Changes to a nanobody modelled against a Myxococcia lipoprotein-sorting protein

The target was an outer membrane lipoprotein-sorting protein from Myxococcia, possibly a single domain of it.

Target sequence: MRARIVLWVCLVATGAGAAGAEVALEPAPEGVDARAIAARVEDIFRGRTSFMEATMTITSPRLPEPRRVSFRSWDDRPEKRSFIRILAPPKDKGMGFLKLHPNLWNYIPRVERTLRVPPSMMLQSWMGSDFTNDDLVRESSQLDDYDHSLLGVDPDQAGRRAYVLEYRPHEDAPVIWGRILSWVDSESYAPLRQDFFDEAGERLREQHFADIRDVQGRPFPHSWSMTPLDKEGHETAIEIHAVRFDEDFDDAIFTKRNLTRAQVRGLGK

Starting nanobody, numbered sequentially along the chain: QVQLVESGGGLVQPGRSLRLSCAASGYNISLKFSAWYRQAPGKQRELVASISTLGNTNYADSVKGRFTISRDNGKNTVYLQMNSLKPEDTAVYYCNVFFGRYWGQGTQVTVSS

A model of the two together, with the target as the first chain:
């Protein structure tokens, strides 16, 4: 298999956990605004508001079989608030996550406790998965917390011609990534892939997007994956069953009162 | 080391059927988004069918009702059942797992009289 990882050719053509024989990026077209592309990608994922219903499948060597977690998610980008409710499995049903920037709370119904997740824990695993709390509640912004540049064009990322963008965090950004590389379909701006590097330049995780279908004018990926490259056998996938953008939400959804309810209520009644 | 081995391609007459198999080794395909792609000469590689970790399937419009993707988790194998084959289905067919990270070498399918 030939990996189309120009970044790996610039660093290492193929490597431990890294894909690929080298593929040189084609030169970027002139006049392409990398920040504008990053803004479109953020709009594709989030809209002004978004509602999602999804199932996460968590695989690791520590699990005798894959673990599945089903949830609903409400995201309100302008108001910087997010709510997640776990629907399954039964042992986790009713668990909630409320983000009111910059705070995150987790409600655990079995013991009827609300825990504040400290800012230092925002980049820790969400539900034992390979996604972080920040990945799920979108506390950081790949648009607002980073500088963007266009490195070139990958002629064939999973059958698509893709812009390859580099995101570099601002000095004060609340992230652990020293660099993100983002593959974006050059015609539709559909997000295809992201590679995440630490501050020392090691590639730590790889995210892929598939099953791209139109949702309200957005080429939206209904399948997401996350693979940590330093943890053999670990992988998490998300399948999106329903997504809706740009609805006005009842403010009651984003409250501690709603967080501690035993059943999901206030879902835009 | 991950290997994907496609089999079941060949030359067939229009209207006939073929079943492609993709056997994985060094990787557990049962937990992965999997797909079949094809590439005809001079054309971009295109998605033919996909199957999610939950078993949900999607198909290109050109193959709906004729092709069926399936996965046997116990055999670590993904299948593409191709019925009512047409000359337009002539292509190299590639197995893909994990969202484009792992690809097979491809198997040729030729549909001609």
């Amino acid at each position: 298999m030939r990996a189309r990882i120009v970044l790996w050719v610039c660093l290492v053509a193929t490597g431990a956990g890294a894909a690929g024989a080298e593929v040189a990026l084609e030169p970027a077209p002139e006049g392409v605004d990398a920040r504008a592309i990053a803004a479109r990608v953020e709009d594709i994922f989030r809209g002004r508001t978004s509602f999602m219903e999804a199932t996460m499948t968590i695989t690791s060597p520590r699990l005798p079989e894959p673990r599945r977690v089903s949830f609903r998610s409400w995201d309100d980008r302008p108001e910087k608030r997010s709510f997640i409710r776990i629907l399954a499995p039964p042992k986790d049903k009713g668990m909630g996550f409320l983000k009111l920037h910059p705070n995150l709370w987790n409600y655990i119904p079995r013991v009827e406790r609300t825990l504040r997740v400290p800012p230092s824990m925002m980049l820790q695993s969400w539900m034992g998965s390979d996604f972080t709390n920040d990945d799920l509640v979108r506390e950081s912004s790949q648009l607002d917390d980073y500088d963007h540049s266009l490195l070139g064009v990958d002629p064939d990322q999973a059958g698509r011609r893709a812009y390859v963008l580099e995101y570099r965090p601002h000095e004060d950004a609340p992230v652990i990534w020293g660099r993100i590389l983002s593959w974006v379909d050059s015609e539709s701006y559909a997000p295809l892939r992201q590679d995440f590097f630490d501050e020392a330049g090691e590639r730590l995780r790889e995210q892929h997007f598939a099953d791209i279908r139109d949702v309200q004018g957005r080429p939206f990926p209904h399948s997401w994956s996350m693979t940590p490259l330093d943890k053999e056998g670990h992988e998490t996938a998300i399948e999106i069953h329903a997504v809706r953008f740009d609805e006005d939400f009842d403010d009651a959804i984003f409250t501690k009162r709603n967080l501690t309810r035993a059943q999901v209520r206030g879902l835009g009644k | 080391q991950v290997q994907l081995v496609e089999s079941g391609g060949g030359l067939v007459q229009p209207g006939r059927s073929l079943r492609l198999s993709c056997a994985a080794s060094g990787y557990n395909i049962s937990l992965k988004f999997s797909a079949w792609y094809r590439q005809a000469p001079g054309k971009q590689r295109e998605l033919v069918a996909s199957i999610s970790t939950l078993g949900n399937t999607n198909y290109a419009d050109s193959v709906k009702g004729r092709f069926t993707i399936s996965r046997d988790n116990g055999k670590n194998t993904v299948y593409l059942q191709m019925n009512s084959l047409k000359p337009e289905d002539t292509a190299v067919y590639y197995c893909n797992v994990f969202f484009g990270r792992y690809w097979g070498q491809g198997t040729q399918v030729t549909v001609s009289s």

All structures and all differences in binding described here were computed, and none was measured.

F98R, in CDR3 of the starting nanobody, was disfavored by the calculation. Phe98 had rested against Ser225, Thr227 and Glu235 on the target's strands, whereas the mutant could not be placed reliably. Although arginine might have paired with Glu235, its flexible, charged side chain was probably a poor substitute for a flat ring on this surface. The starting design remained the reference.

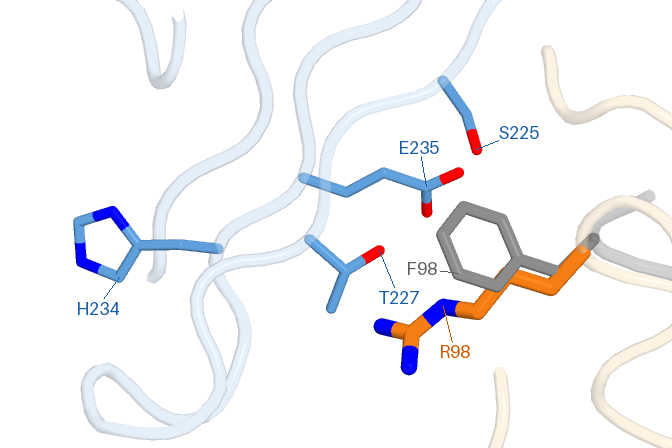
F98R near target Ser225, Thr227 and Glu235, with the old side chain in gray, the new one in orange and target residues in blue. Throughout, dashed lines are the polar contacts of just the one model drawn; the text follows the consensus of the predictions, so the two can differ.

S52R/R101K came out behind in the prediction and was dropped. In the reference, Ser52 of CDR2 hydrogen-bonded to target Glu239, and Arg101 of CDR3 formed a salt bridge with target Glu206. The mutant had no dependable binding mode. Arginine may have been too long for the serine's site, or lysine may have paired less well with Glu206, but the two effects could not be separated.

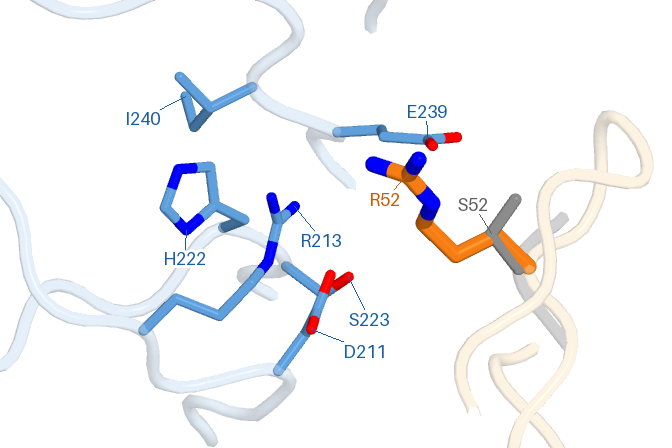
S52R overlaid on the reference pose, near target Asp211, Ser223 and Glu239.

The calculation favored T53V, in CDR2. Thr53 had made a backbone hydrogen bond to target Arg68, while Val53 instead lay against target Thr57. Framework Tyr37 also gained a contact with target Ala158. Valine keeps the branched shape of threonine but has a methyl in place of the hydroxyl, which plausibly suited the nonpolar part of Thr57. This mutant became the reference.

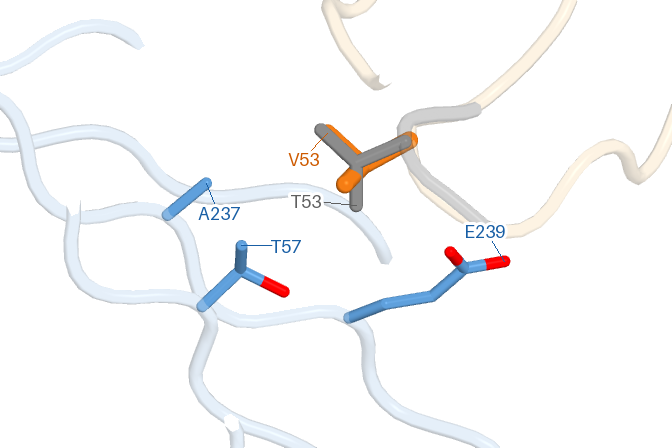
T53V beside target Thr57, Ala237 and Glu239.

F99A, in CDR3, came out about level in the prediction. Phe99 had touched target His208, Ala210, Ser223, Trp224, Ser225 and Ala237, with a backbone hydrogen bond to His208. Alanine retained only the contacts with the two serines. Elsewhere, nanobody Phe33, Arg45 and Arg101 gained contacts with target Asp211, Gly159 and His208, respectively, while Lys32, Tyr37 and Gln44 lost interactions. These adjustments may have offset the missing ring, which was dispensable despite its extensive contacts. The reference was unchanged.

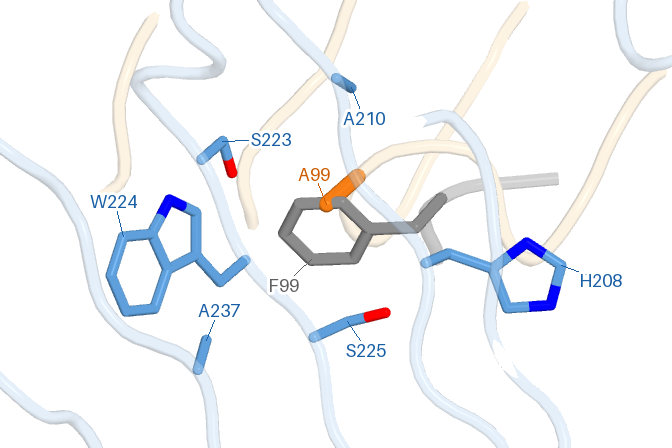
F99A with target His208, Ala210 and Ser223 to Ser225.

L31Y/L54Q fell behind in the prediction and was not kept. Leu31 of CDR1 had touched target Pro66. Leu54 of CDR2 had nestled against target Thr55, Arg68 and Glu239, and its backbone hydrogen-bonded to Glu239. No convincing complex emerged for the mutant. Glutamine may have covered the carbon-rich parts of those side chains less well than leucine, although the bulkier Tyr31 could also have been responsible.

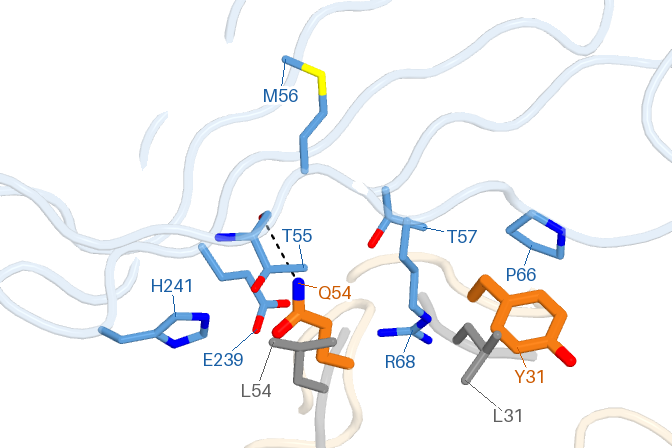
L31Y/L54Q with target Thr55, Pro66, Arg68 and Glu239.

L54Y/F98V was strongly disfavored by the calculation, leaving the reference as it was. The changes enlarged the side chain facing target Thr55, Arg68 and Glu239 and shrank the one covering Ser225 and Glu235. The mutant's placement was uncertain. Both positions remained largely hydrophobic, suggesting that shape mattered at one or both.

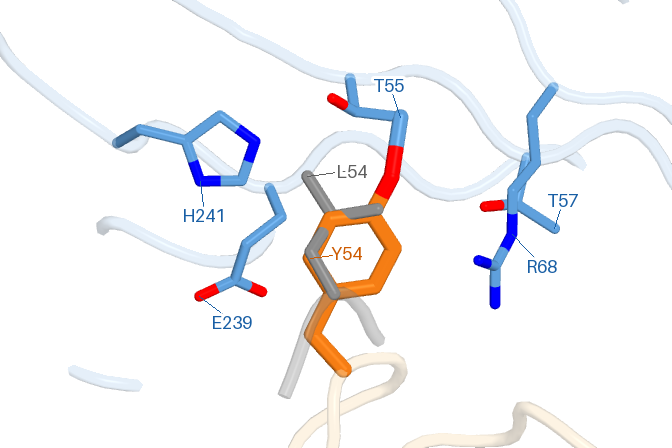
L54Y among target Thr55, Thr57, Arg68 and Glu239.

S52R/F99W came out far behind in the prediction and was discarded. It replaced both the serine bonded to target Glu239 and the ring spanning the His208 and Ser223 to Ser225 patch with larger side chains, and no reliable pose resulted. Crowding was a possible cause. Both mutants containing Arg52 had now lost ground, but neither tested it alone.

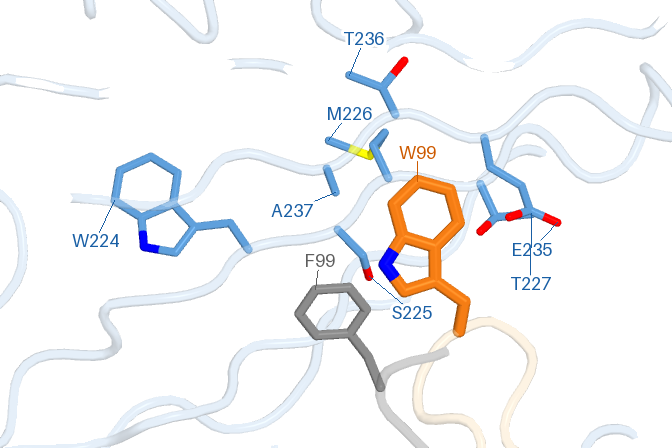
F99W overlaid on the reference pose, near target Trp224, Ser225, Thr227 and Glu235.

L31P/F99A was favored by the calculation. Pro31 preserved the leucine's contact with target Pro66. Ala99 touched target Ser223, Trp224 and Ser225 but gave up the other interactions of Phe99. Nanobody Phe33 and Tyr37 engaged target Asp211, and Gln44 moved from Pro155 to Arg160, while the Lys32 bond to Thr59 and the Tyr37 contact with Ala158 were lost. Because F99A alone had been neutral, the gain pointed to Pro31, by itself or together with Ala99. Proline restricts the backbone and may have steadied CDR1. Both changes entered the reference.

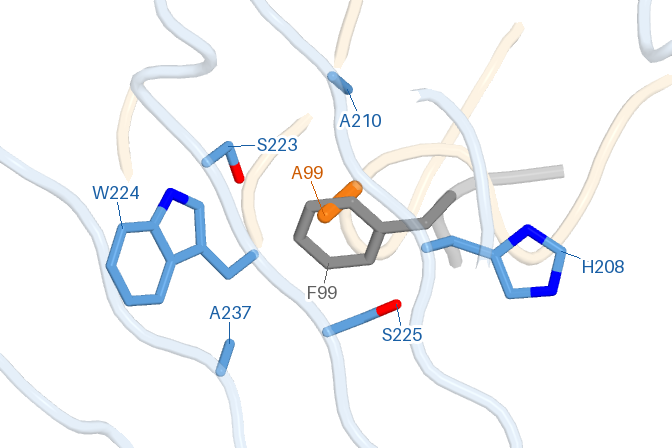
F99A with target His208, Ala210, Ser223, Trp224 and Ser225.

S34M/R101Q came out ahead in the prediction and became the new reference. Position 34, in CDR1, made no persistent target contact as either residue. Gln101 gave up the arginine's salt bridge with target Glu206, stayed against His208 and added a hydrogen bond to Thr227. The nanobody also shifted: Tyr37 returned to target Ala158, and Gln44 bonded to the backbone of Pro155 and Gly159. Their interactions with Asp211 and Arg160 lapsed, as did the packing of nanobody Tyr27 against target Glu235. The shorter, neutral glutamine may have suited this pose, or methionine may have acted within the nanobody's fold. Neither was tested separately.

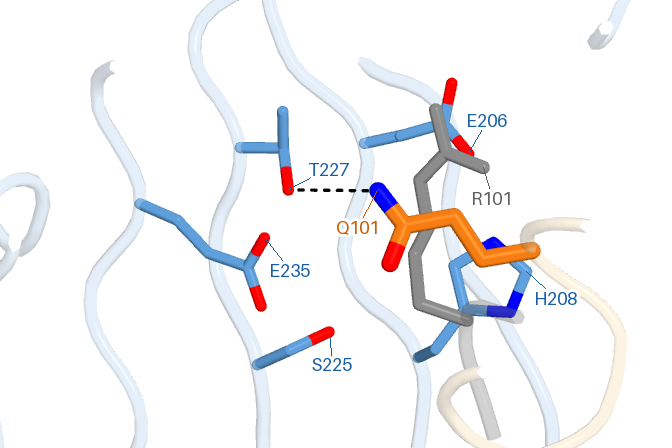
R101Q among target Glu206, His208, Thr227 and Glu235.

The calculation strongly disfavored L54E/N58Q, both in CDR2, and neither change was retained. Leu54 had held its place against target Thr55, Arg68 and Glu239, while Asn58 only grazed Asp211. The mutant did not settle into a credible pose. Glutamate could in principle pair with Arg68, but it would also lose hydrophobic packing and bring a negative charge close to Glu239. An effect of Gln58 could not be excluded.

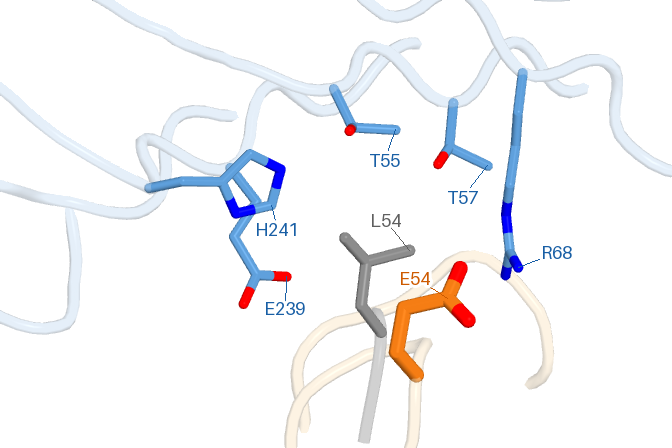
L54E overlaid on the reference pose, near target Thr55, Arg68 and Glu239.

F33A/L54R also finished far behind in the prediction and was set aside. Phe33 of CDR1 had covered target Ala210, Asp211 and Ser223, which alanine would be too small to span. Arg54 would place a positive charge near target Arg68 at the former leucine site. The complex could not be modelled with confidence, and either change could have accounted for this.

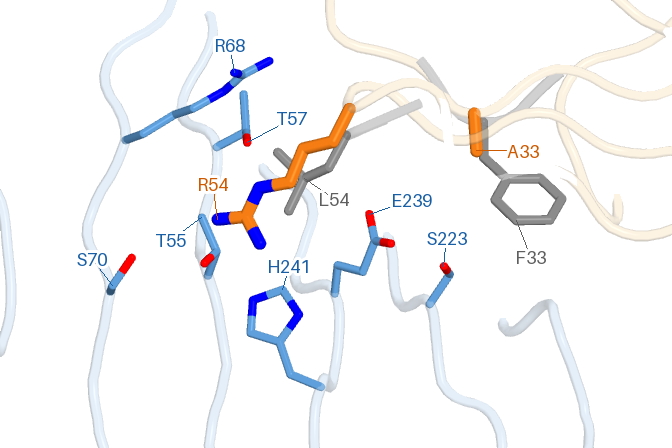
F33A/L54R overlaid on the reference pose, near target Arg68, Ser223 and Glu239.

Y102L, in CDR3, came out ahead in the prediction and was carried into the reference. Neither tyrosine nor leucine touched the target consistently, so direct contacts did not explain the gain. Nearby, the Ala99 backbone acquired a hydrogen bond to target His208, and Gln101 bonded to Glu235, while Tyr27 lost its bond to that glutamate. Leucine may have helped indirectly by changing how CDR3 lay on the target.

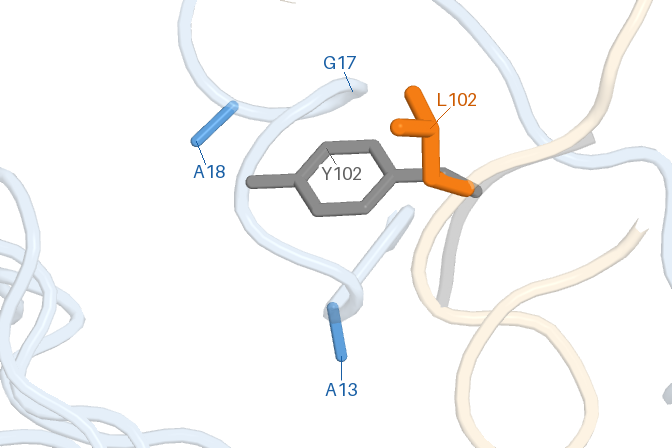
Y102L with target Ala13, Gly17 and Ala18.

V53S/A99Y was heavily disfavored by the calculation, and the reference stood. Ser53 exchanged the valine's contact with target Thr57 for a hydrogen bond to Glu239. Tyr99 leaned on target Phe209, Ala210 and Ile212, without the backbone bonds that Ala99 had made to Gln157 and His208. Pro31 reached Thr57, but Leu54 lost its hold on Thr55, Arg68 and Glu239. The new interactions apparently did not compensate for disturbing both loops.

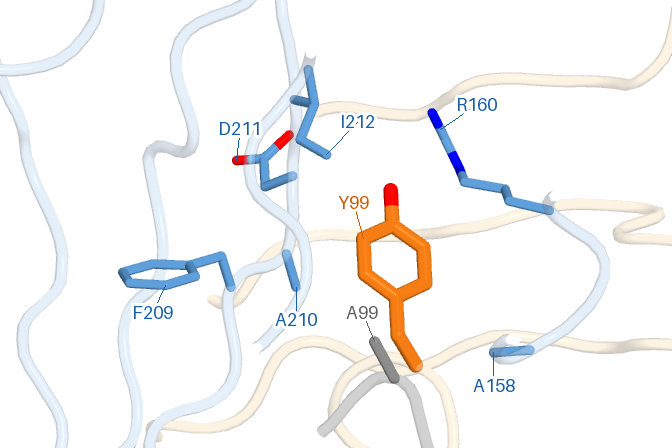
A99Y near target Phe209, Ala210, Asp211 and Ile212.

V53T, which restored the starting residue, came out far behind in the prediction and was not adopted. Val53 had lain against target Thr57, and with threonine the pose became uncertain. The two residues are nearly the same size, so the result supported a preference for a nonpolar side chain here. Thr53 had been compatible with a defined pose in the starting design, suggesting that the intervening changes had increased the dependence on valine.

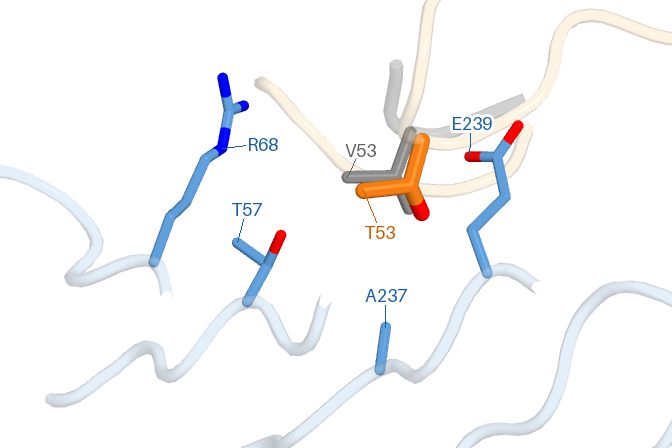
V53T overlaid on the reference pose, near target Thr57, Arg68 and Glu239.

L54K/N56H, in CDR2, was strongly disfavored by the calculation and was not kept. Both original residues had engaged target Glu239, Leu54 through packing and a backbone bond and Asn56 through a hydrogen bond. No trustworthy pose was found for the mutant. Lysine may have been repelled by target Arg68, and histidine may not have reproduced the bonding geometry of asparagine.

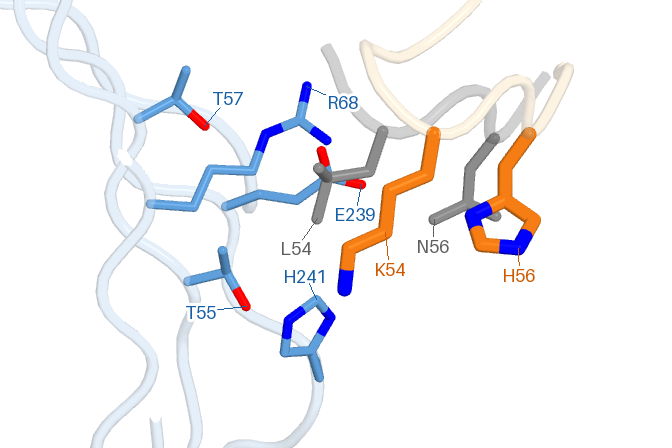
L54K/N56H overlaid on the reference pose, near target Thr55, Arg68 and Glu239.

The best design overall carried L31P/S34M/T53V/F99A/R101Q/Y102L. It came out far ahead of the starting nanobody in the prediction and had a confidently modelled interface.

Final sequence: QVQLVESGGGLVQPGRSLRLSCAASGYNISPKFMAWYRQAPGKQRELVASISVLGNTNYADSVKGRFTISRDNGKNTVYLQMNSLKPEDTAVYYCNVFAGQLWGQGTQVTVSS

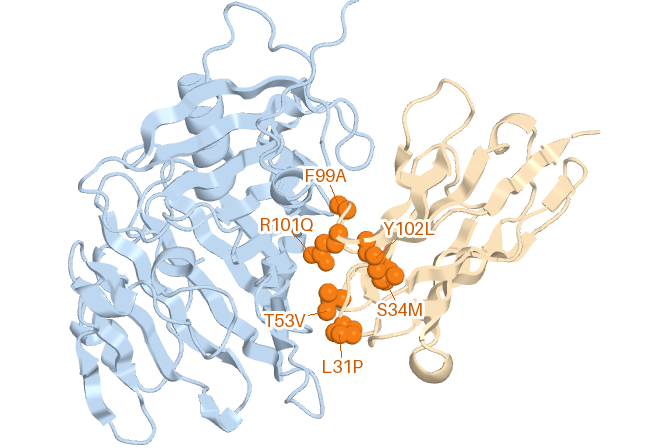
The final complex, with the target in pale blue, the nanobody in pale orange and side chains differing from the start as orange spheres.

Taken together, the predictions favored compact hydrophobic side chains in CDR2, with Val53 on target Thr57 and Leu54 against Thr55, Arg68 and Glu239, flanked by small polar residues, Ser52 and Asn56, bonded to Glu239. In CDR3 they favored an aromatic Phe98, which in the final model occupied much of the original Phe99 site on target Ser223, Trp224, Ser225 and Ala237. Beside it, a small Ala99 bonded through its backbone to target Gln157 and His208, Gln101 reached His208 and Glu235, and Leu102 appeared to help indirectly. CDR1 contributed Pro31 on target Thr59, the positive Lys32 paired with Glu235, and the Phe33 ring over Ala210, Asp211 and Ser223. Framework Tyr37, Gln44, Arg45 and Trp103, none of which was varied, held the target loop from Pro155 to Gly159.

The clearest changes to avoid, according to the predictions, were threonine at nanobody position 53 and arginine at 98. Charged, polar or aromatic replacements for Leu54, arginine at 52, alanine at 33, and tyrosine or tryptophan at 99 also appeared only in disfavored mutants, although always alongside a second change.